Substitutions in a minibinder against a Pisolithus ricin B lectin domain

The starting design was a 75-residue minibinder modelled against a ricin B lectin domain-containing protein from Pisolithus.

Target sequence: MVADIQSGIYAIINVEAINVCLEILGPQSNFAVIAQPFRSHPNQAWMVHRGVDGTYAISGLHHPLLLNAFPSEHGARVVGMPVTCWWSIENEPGFENIYRLSLAHTYLDLEIANNGGFLLGGPITVGERSGGHNQLWRLQRLSFVVS

Starting binder: LKSAEEWQREMARLLAAAFRKMLGVDLELFRDEDGNLVLESEDGKVRIVFDKDDPDEITIRIPKEYFEKLRRHLQ

Computed backbone of the complex, before any changes:
């Protein structure tokens, strides 16, 4: 159930909302993280780094702030912060390429808020595990070969 | 939930649209001899490969000048 995710650069794409992924906003929006259509924008690329204990730190490629939710409770908004937050990544049972991302040592799952009712431009939150597809993600690894 | 092939094709459409919009590069979609889904530019200099055996992997081969144009466009 615990995933073995290679450290690297990923798009974090919701399984139910066609082409919707995590996007970090700039400083004028306090680095809020929202749901937006995937378009290869650098604010939609995330550096996923495996820690020594098998949890993960996730930072923006362009804005090198860490994916964080504080306080650690249902409905907390996900934002980019300079403070490290650790995430557990687990395969959804029955699927090899679908994941839940939870605040480490909790069952507060990364989600599109309001059971997916705010798919475009809506906030990303952590929420109690509900079984909803708004809490299920693909991690699409991006490997650049520049010549 | 979508199959791996459905996800790869959806991603390919998104990347083709993004490359056209941001770089002015048109990419053609096809399957290579090994069965991988591929986006490739007319001159062959941009090539995006969706691995048929590892659906979580996309490899993007791109000339340095296009990569730098992509970075500047993303402000």

The binder's fourth strand lay alongside the target's C-terminal strand, with backbone hydrogen bonds running from target R141 to S147. Its first helix covered target I13, I18, N19, F38 and R39, while its second helix rested on target F144 and V146. All structures and binding effects here were computed by structure prediction, not measured. Each variant was compared with the reference, meaning the best design up to that point.

For Q75->N, predicted binding was steady. The binder's last residue had only grazed target H62, and the shorter amide grazed target E23, L25 and R39 instead. Neither made a firm contact, which probably explains the indifference. The starting design remained the reference.

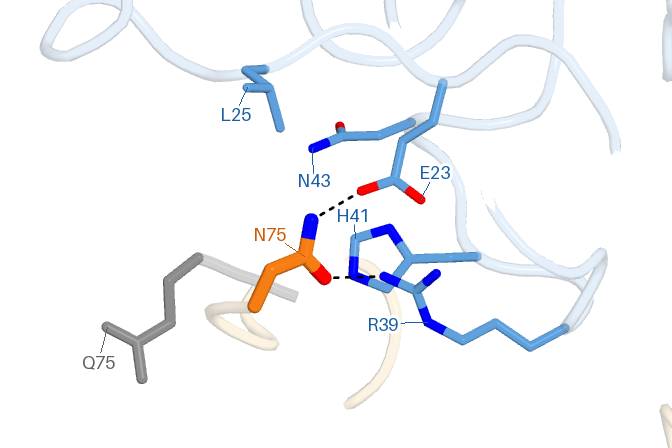
Q75->N near target L25, R39 and H41, with the old binder overlaid on the new pose, the old side chain gray, the new one orange and target residues blue. Only one of the repeated predictions is pictured each time, with dashes for its possible hydrogen bonds; a bond that most other predictions lack is treated as absent in the text.

Binding was evaluated for D56->S, which neither helped nor hurt in the prediction. This loop residue lost its salt bridge to target R138 but kept its backbone hydrogen bonds to target Q140 and R141. The backbone seemed to matter more than the charge here. D56 stayed.

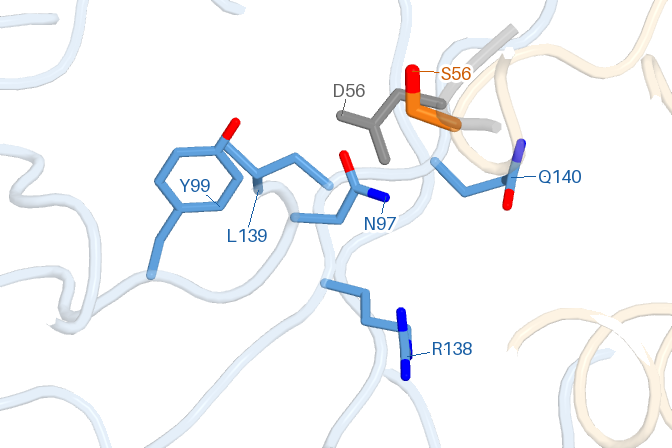
D56->S with target R138, L139 and Q140.

In simulations of the complex, the W7->Y variant was predicted to bind more favorably than the reference. On the first helix, tryptophan had packed against target I13, V15 and R138. Tyrosine gave up V15, added packing on target N19 and Q140, and hydrogen bonded to Q140. A smaller ring with a polar tip plausibly suited this partly polar patch. This variant became the reference.

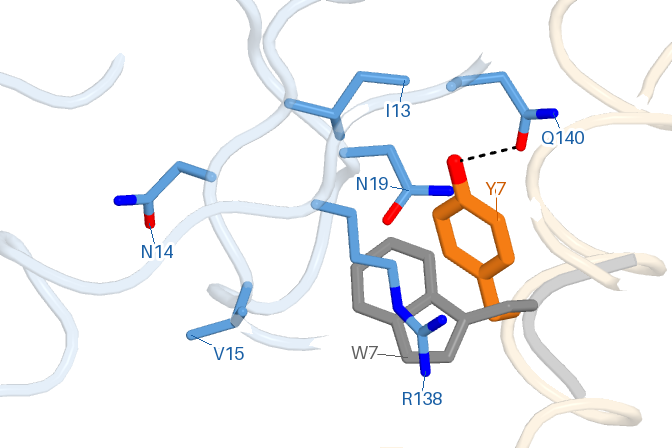
W7->Y among target I13, V15, N19, R138 and Q140.

L74->I was expected to weaken the complex. Near the binder's C-terminus, leucine had rested on target H41, whereas isoleucine lay against target H62. The two are about equally hydrophobic, so the cost probably came from shape, with isoleucine branching closer to the backbone. Leucine was retained.

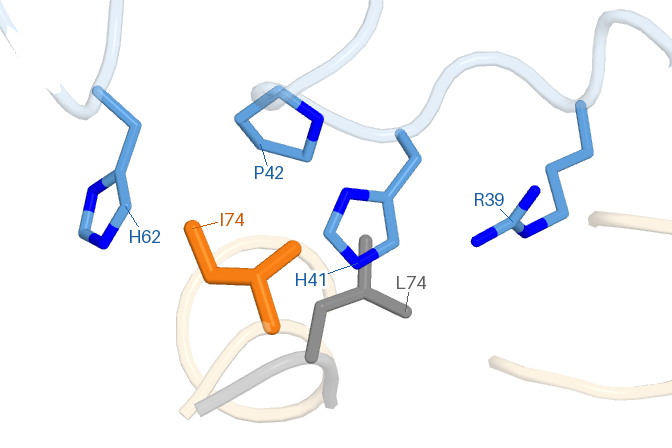
L74->I beside target H41, P42 and H62.

Per the model, E57->K probably impaired recognition of the target. Just before the pairing strand, glutamate had formed a salt bridge with target R141 and a hydrogen bond to target S143. Lysine made neither, and binder Y7 also lost its hold on target Q140. A positive charge beside an arginine was a likely cause, and the substitution was dropped.

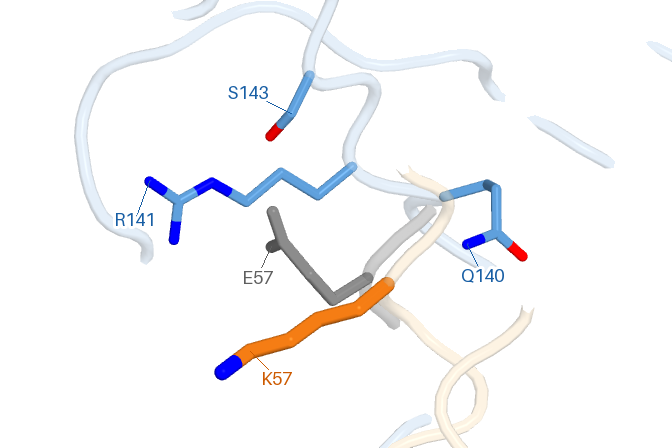
E57->K with target Q140, R141 and S143.

For E10->Y, predicted binding was far lower. In the reference, this first-helix glutamate only brushed target A17, I18 and N19, yet with tyrosine the model could not place the binder reliably. The ring may have been too bulky beside that loop, though the contacts could not confirm it. E10 stayed.

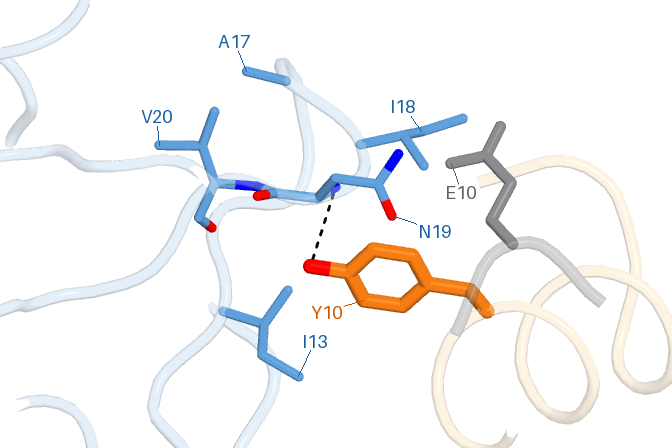
E10->Y near target A17, I18 and N19.

The model was next applied to T59->V, which hurt predicted binding. On the pairing strand, both threonine and valine made only glancing contact with target S143 and V145. Binder Y7 lost its packing on target Q140, but the local contacts did not explain the drop. Threonine was kept.

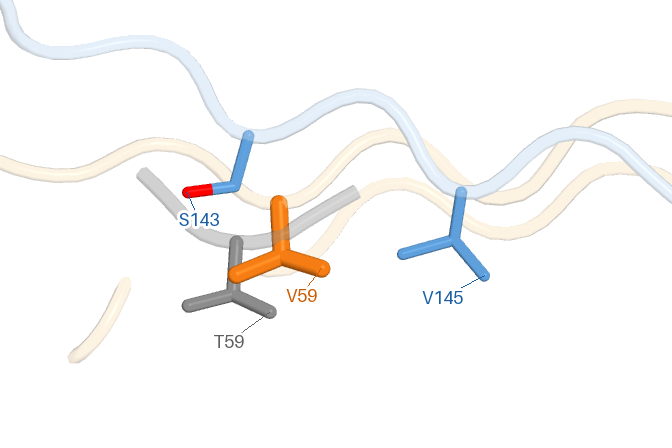
T59->V opposite target S143 and V145.

The L14->V variant was computed to bind about as favorably as the reference. Leucine on the first helix had sat loosely by target I18, N19 and F38. Valine packed on F38, but binder L15 and A18 lost their packing on target F38 and R39, respectively. The gains and losses may have cancelled, and the reference did not change.

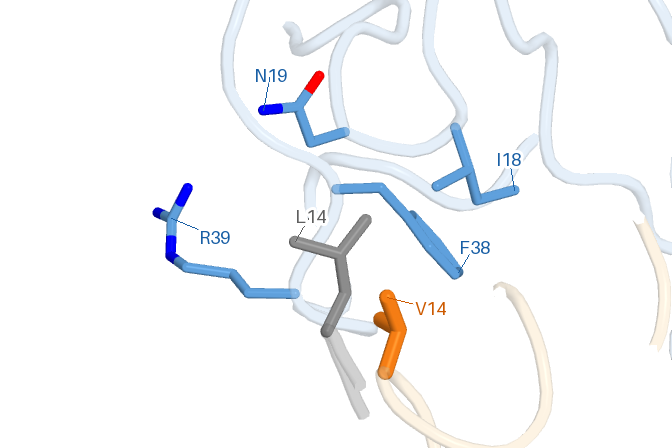
L14->V with target I18, N19 and F38.

I62->P was expected to weaken the complex greatly. At the end of the pairing strand, isoleucine had made backbone hydrogen bonds to target V145 and S147 and packed on V146. Proline, which has no backbone NH to donate, lost all of these and packed on target F144 instead. Binder K64 and F67 lost contacts too, suggesting that this end of the interface had loosened. It was not carried forward.

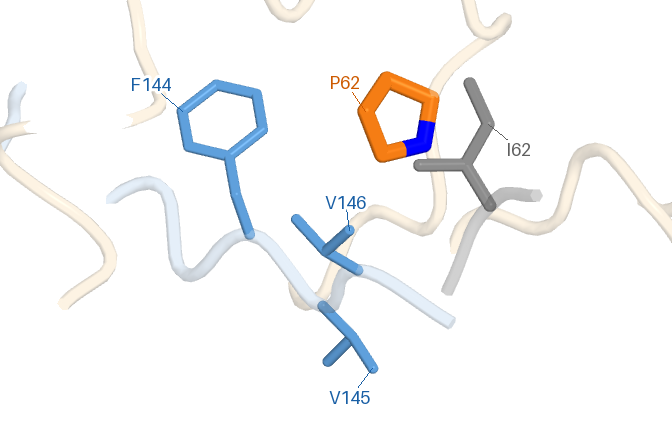
I62->P against target F144, V145 and V146.

According to the model, F19->Y probably enhanced recognition. The phenylalanine on the first helix had no consistent contact with the target, while the added hydroxyl hydrogen bonded to target S40. Binder L15 and M22 also gained packing on target R39. The hydroxyl apparently gave the ring a polar partner without changing its shape much. This variant, carrying Y7 and Y19, became the reference.

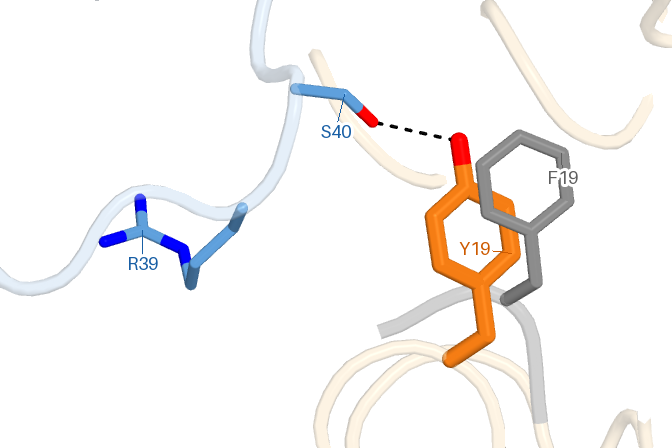
F19->Y beside target R39 and S40.

With I60->Q, predicted binding fell sharply. In the middle of the pairing strand, isoleucine had packed on target S40 and F144. Glutamine kept the backbone pairing and the F144 contact and hydrogen bonded to S40, but binder Y19 lost its own bond to that serine. The new bond seemed a poor exchange for that one and for a nonpolar side chain that favors strands. I60 stayed.

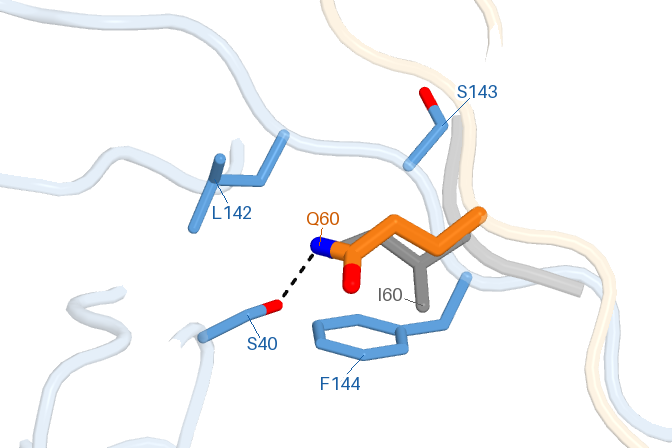
I60->Q with target S40, L142 and F144.

Binding was evaluated for I62->N, which hurt it badly in the prediction. The reference's backbone bonds to target V145 and S147 gave way to a complex with no dependable pose. Asparagine has the NH that proline lacks, so the two results together suggested that isoleucine's hydrophobic bulk or strand preference also mattered. Isoleucine remained.

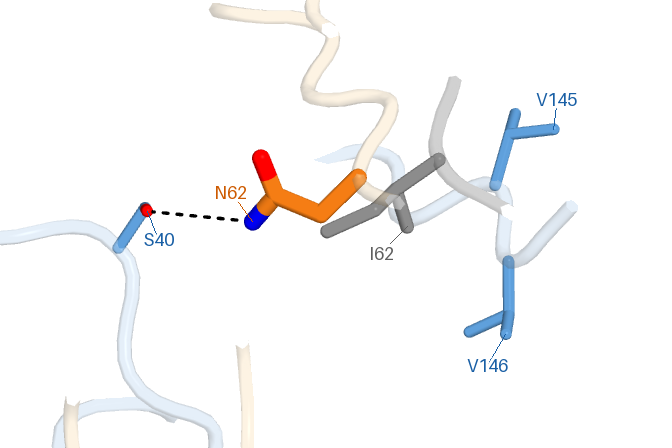
I62->N near target S40, V145 and V146.

In simulations, the L14->Q variant was predicted to bind more favorably than the reference. Leucine had by now been packing on target N19. Glutamine hydrogen bonded to N19 and to the backbone of target I18 and F38. This site seemed to offer polar partners that neither leucine nor valine could use, which would also explain why exchanging those two made little difference. Q14 joined Y7 and Y19 in the new reference.

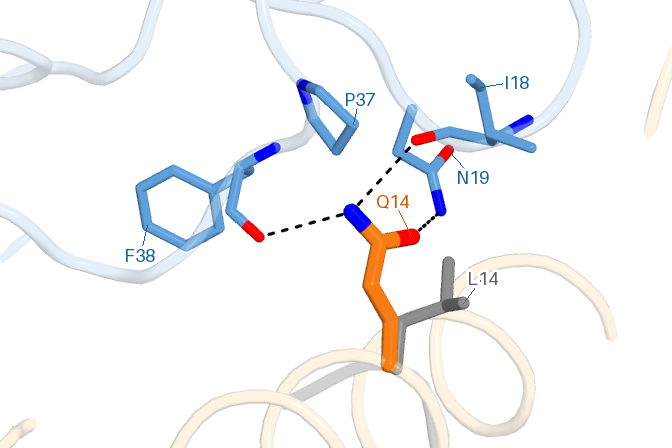
L14->Q among target I18, N19, P37 and F38.

L15->W was expected to leave the complex much weaker. Leucine on the first helix had packed against target F38 and R39, and with tryptophan no trustworthy pose emerged. The large indole probably did not fit between the helix and that target loop. Leucine was kept.

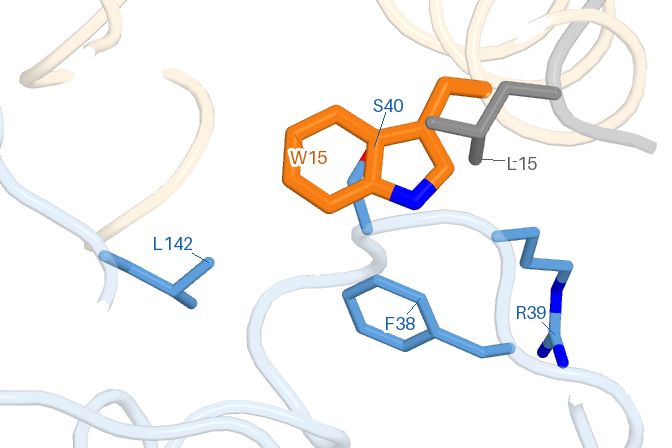
L15->W with target F38, R39 and S40.

Per the model, I58->Q probably impaired recognition severely. This strand position kept its backbone bonds to target R141 and S143, but its packing shifted from target Q140 to L142. Binder Y7 and Y19 lost their hydrogen bonds to target Q140 and S40, respectively. Isoleucine may therefore have helped hold the first helix in place as well as the strand. The reference stood.

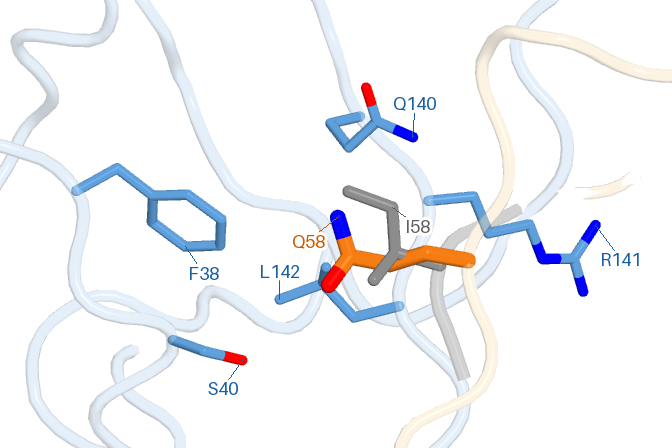
I58->Q near target F38, Q140, R141 and L142.

For R61->P, predicted binding was far lower. Arginine had packed on target V145, and the proline variant could not be positioned with confidence. Proline restricts the backbone and removes an NH, so it likely distorted the strand between binder I60 and I62, both of which paired with the target. R61 stayed.

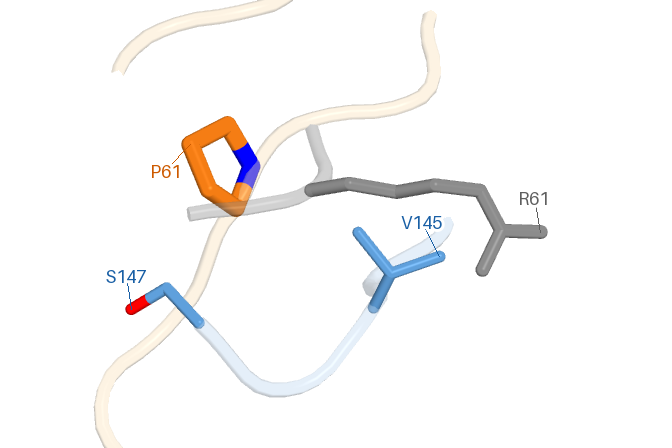
R61->P opposite target V145 and S147.

Binding was evaluated for L70->Y, which made no real difference in the prediction. On the second helix, leucine had packed on target H41. Tyrosine kept that contact, packed on target R39, and added hydrogen bonds involving both residues, while binder M22 lost its contact with R39. Extra contacts thus brought no net gain, and leucine was retained.

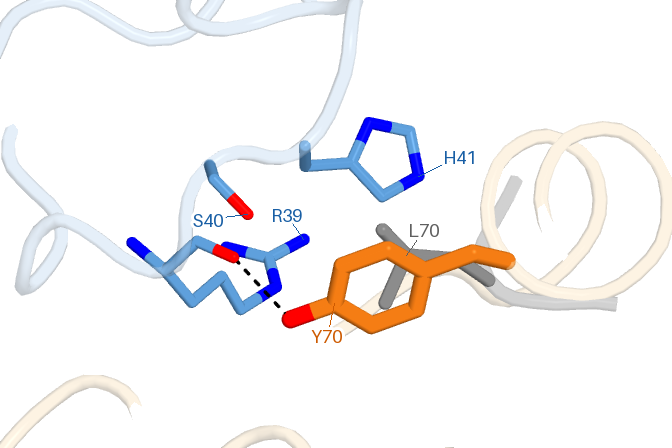
L70->Y with target R39, S40 and H41.

Simulated again, now with binder Q14 present, the I60->Q variant was predicted to bind far less favorably than the reference. Glutamine once more kept the strand pairing and bonded to target S40, while binder Y19 lost its bond there. Binder E57 regained its salt bridge to target R141, but this did not rescue the variant. The repeat supported a preference for isoleucine, which stayed.

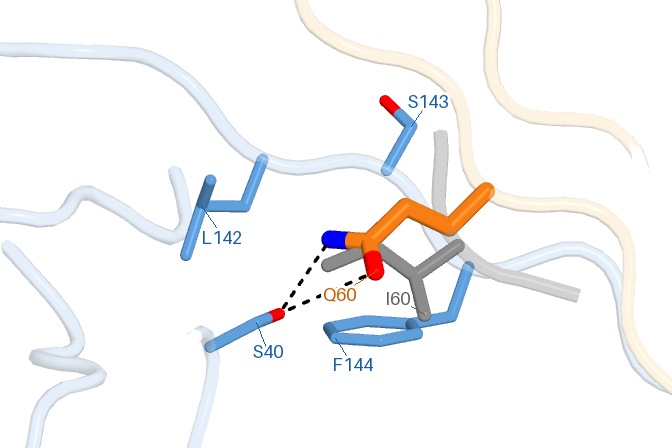
I60->Q in the Q14 background, with target S40, L142 and F144.

K2->R was expected to leave the complex essentially unchanged. Near the binder's N-terminus, lysine had hydrogen bonded to target N19 and, through its backbone, to target R138. Arginine kept these and added bonds to the backbone of target V15 and E16, but brought its positive charge close to R138. Repulsion may have offset the gain, and lysine was kept.

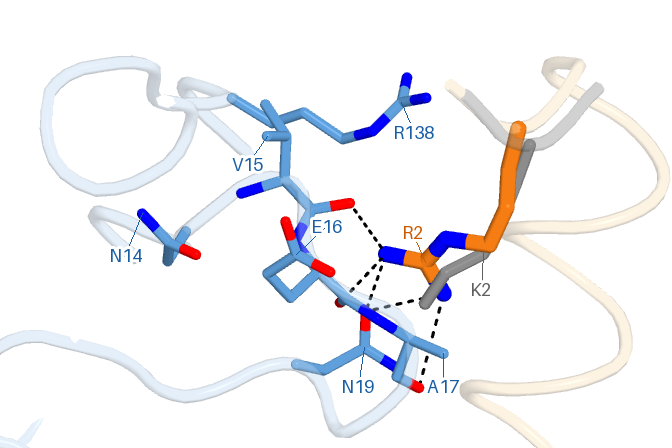
K2->R near target V15, E16, N19 and R138.

The best design overall carried W7->Y, L14->Q and F19->Y. Its predicted binding was far better than that of the starting design, and its interface was modelled with confidence.

Final binder: LKSAEEYQREMARQLAAAYRKMLGVDLELFRDEDGNLVLESEDGKVRIVFDKDDPDEITIRIPKEYFEKLRRHLQ

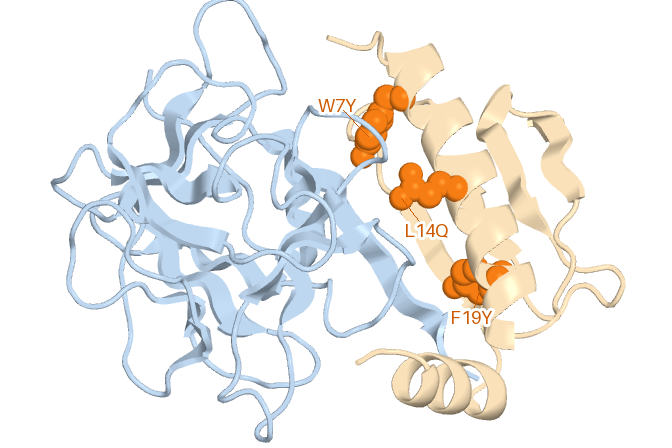
The whole final complex, with the target pale blue, the binder pale orange and the side chains that differ from the start as orange spheres.

Taken together, the predictions favored a binder that pairs a regular strand with target R141 through S147. That strand did best with isoleucine at binder positions 58, 60 and 62. Polar amides at those positions, or proline at 61 or 62, were very costly, even where the backbone pairing survived. Binder position 57, beside target R141, preferred glutamate to lysine, and position 59 preferred threonine to valine.

On the first helix, the predictions favored well-placed hydrogen bonding groups: binder Y7 for target Q140, binder Q14 for target N19 and the backbone of I18 and F38, and binder Y19 for target S40. Binder L15 supplied moderately sized nonpolar packing on target F38 and R39, and large aromatics at binder positions 10 and 15 were the changes to avoid. At the far end, binder F67 covered target F144 and V146, though it was never varied, and leucine suited binder position 74 better than isoleucine. Binder positions 2, 56, 70 and 75 tolerated the substitutions tried, but none of those improved predicted binding.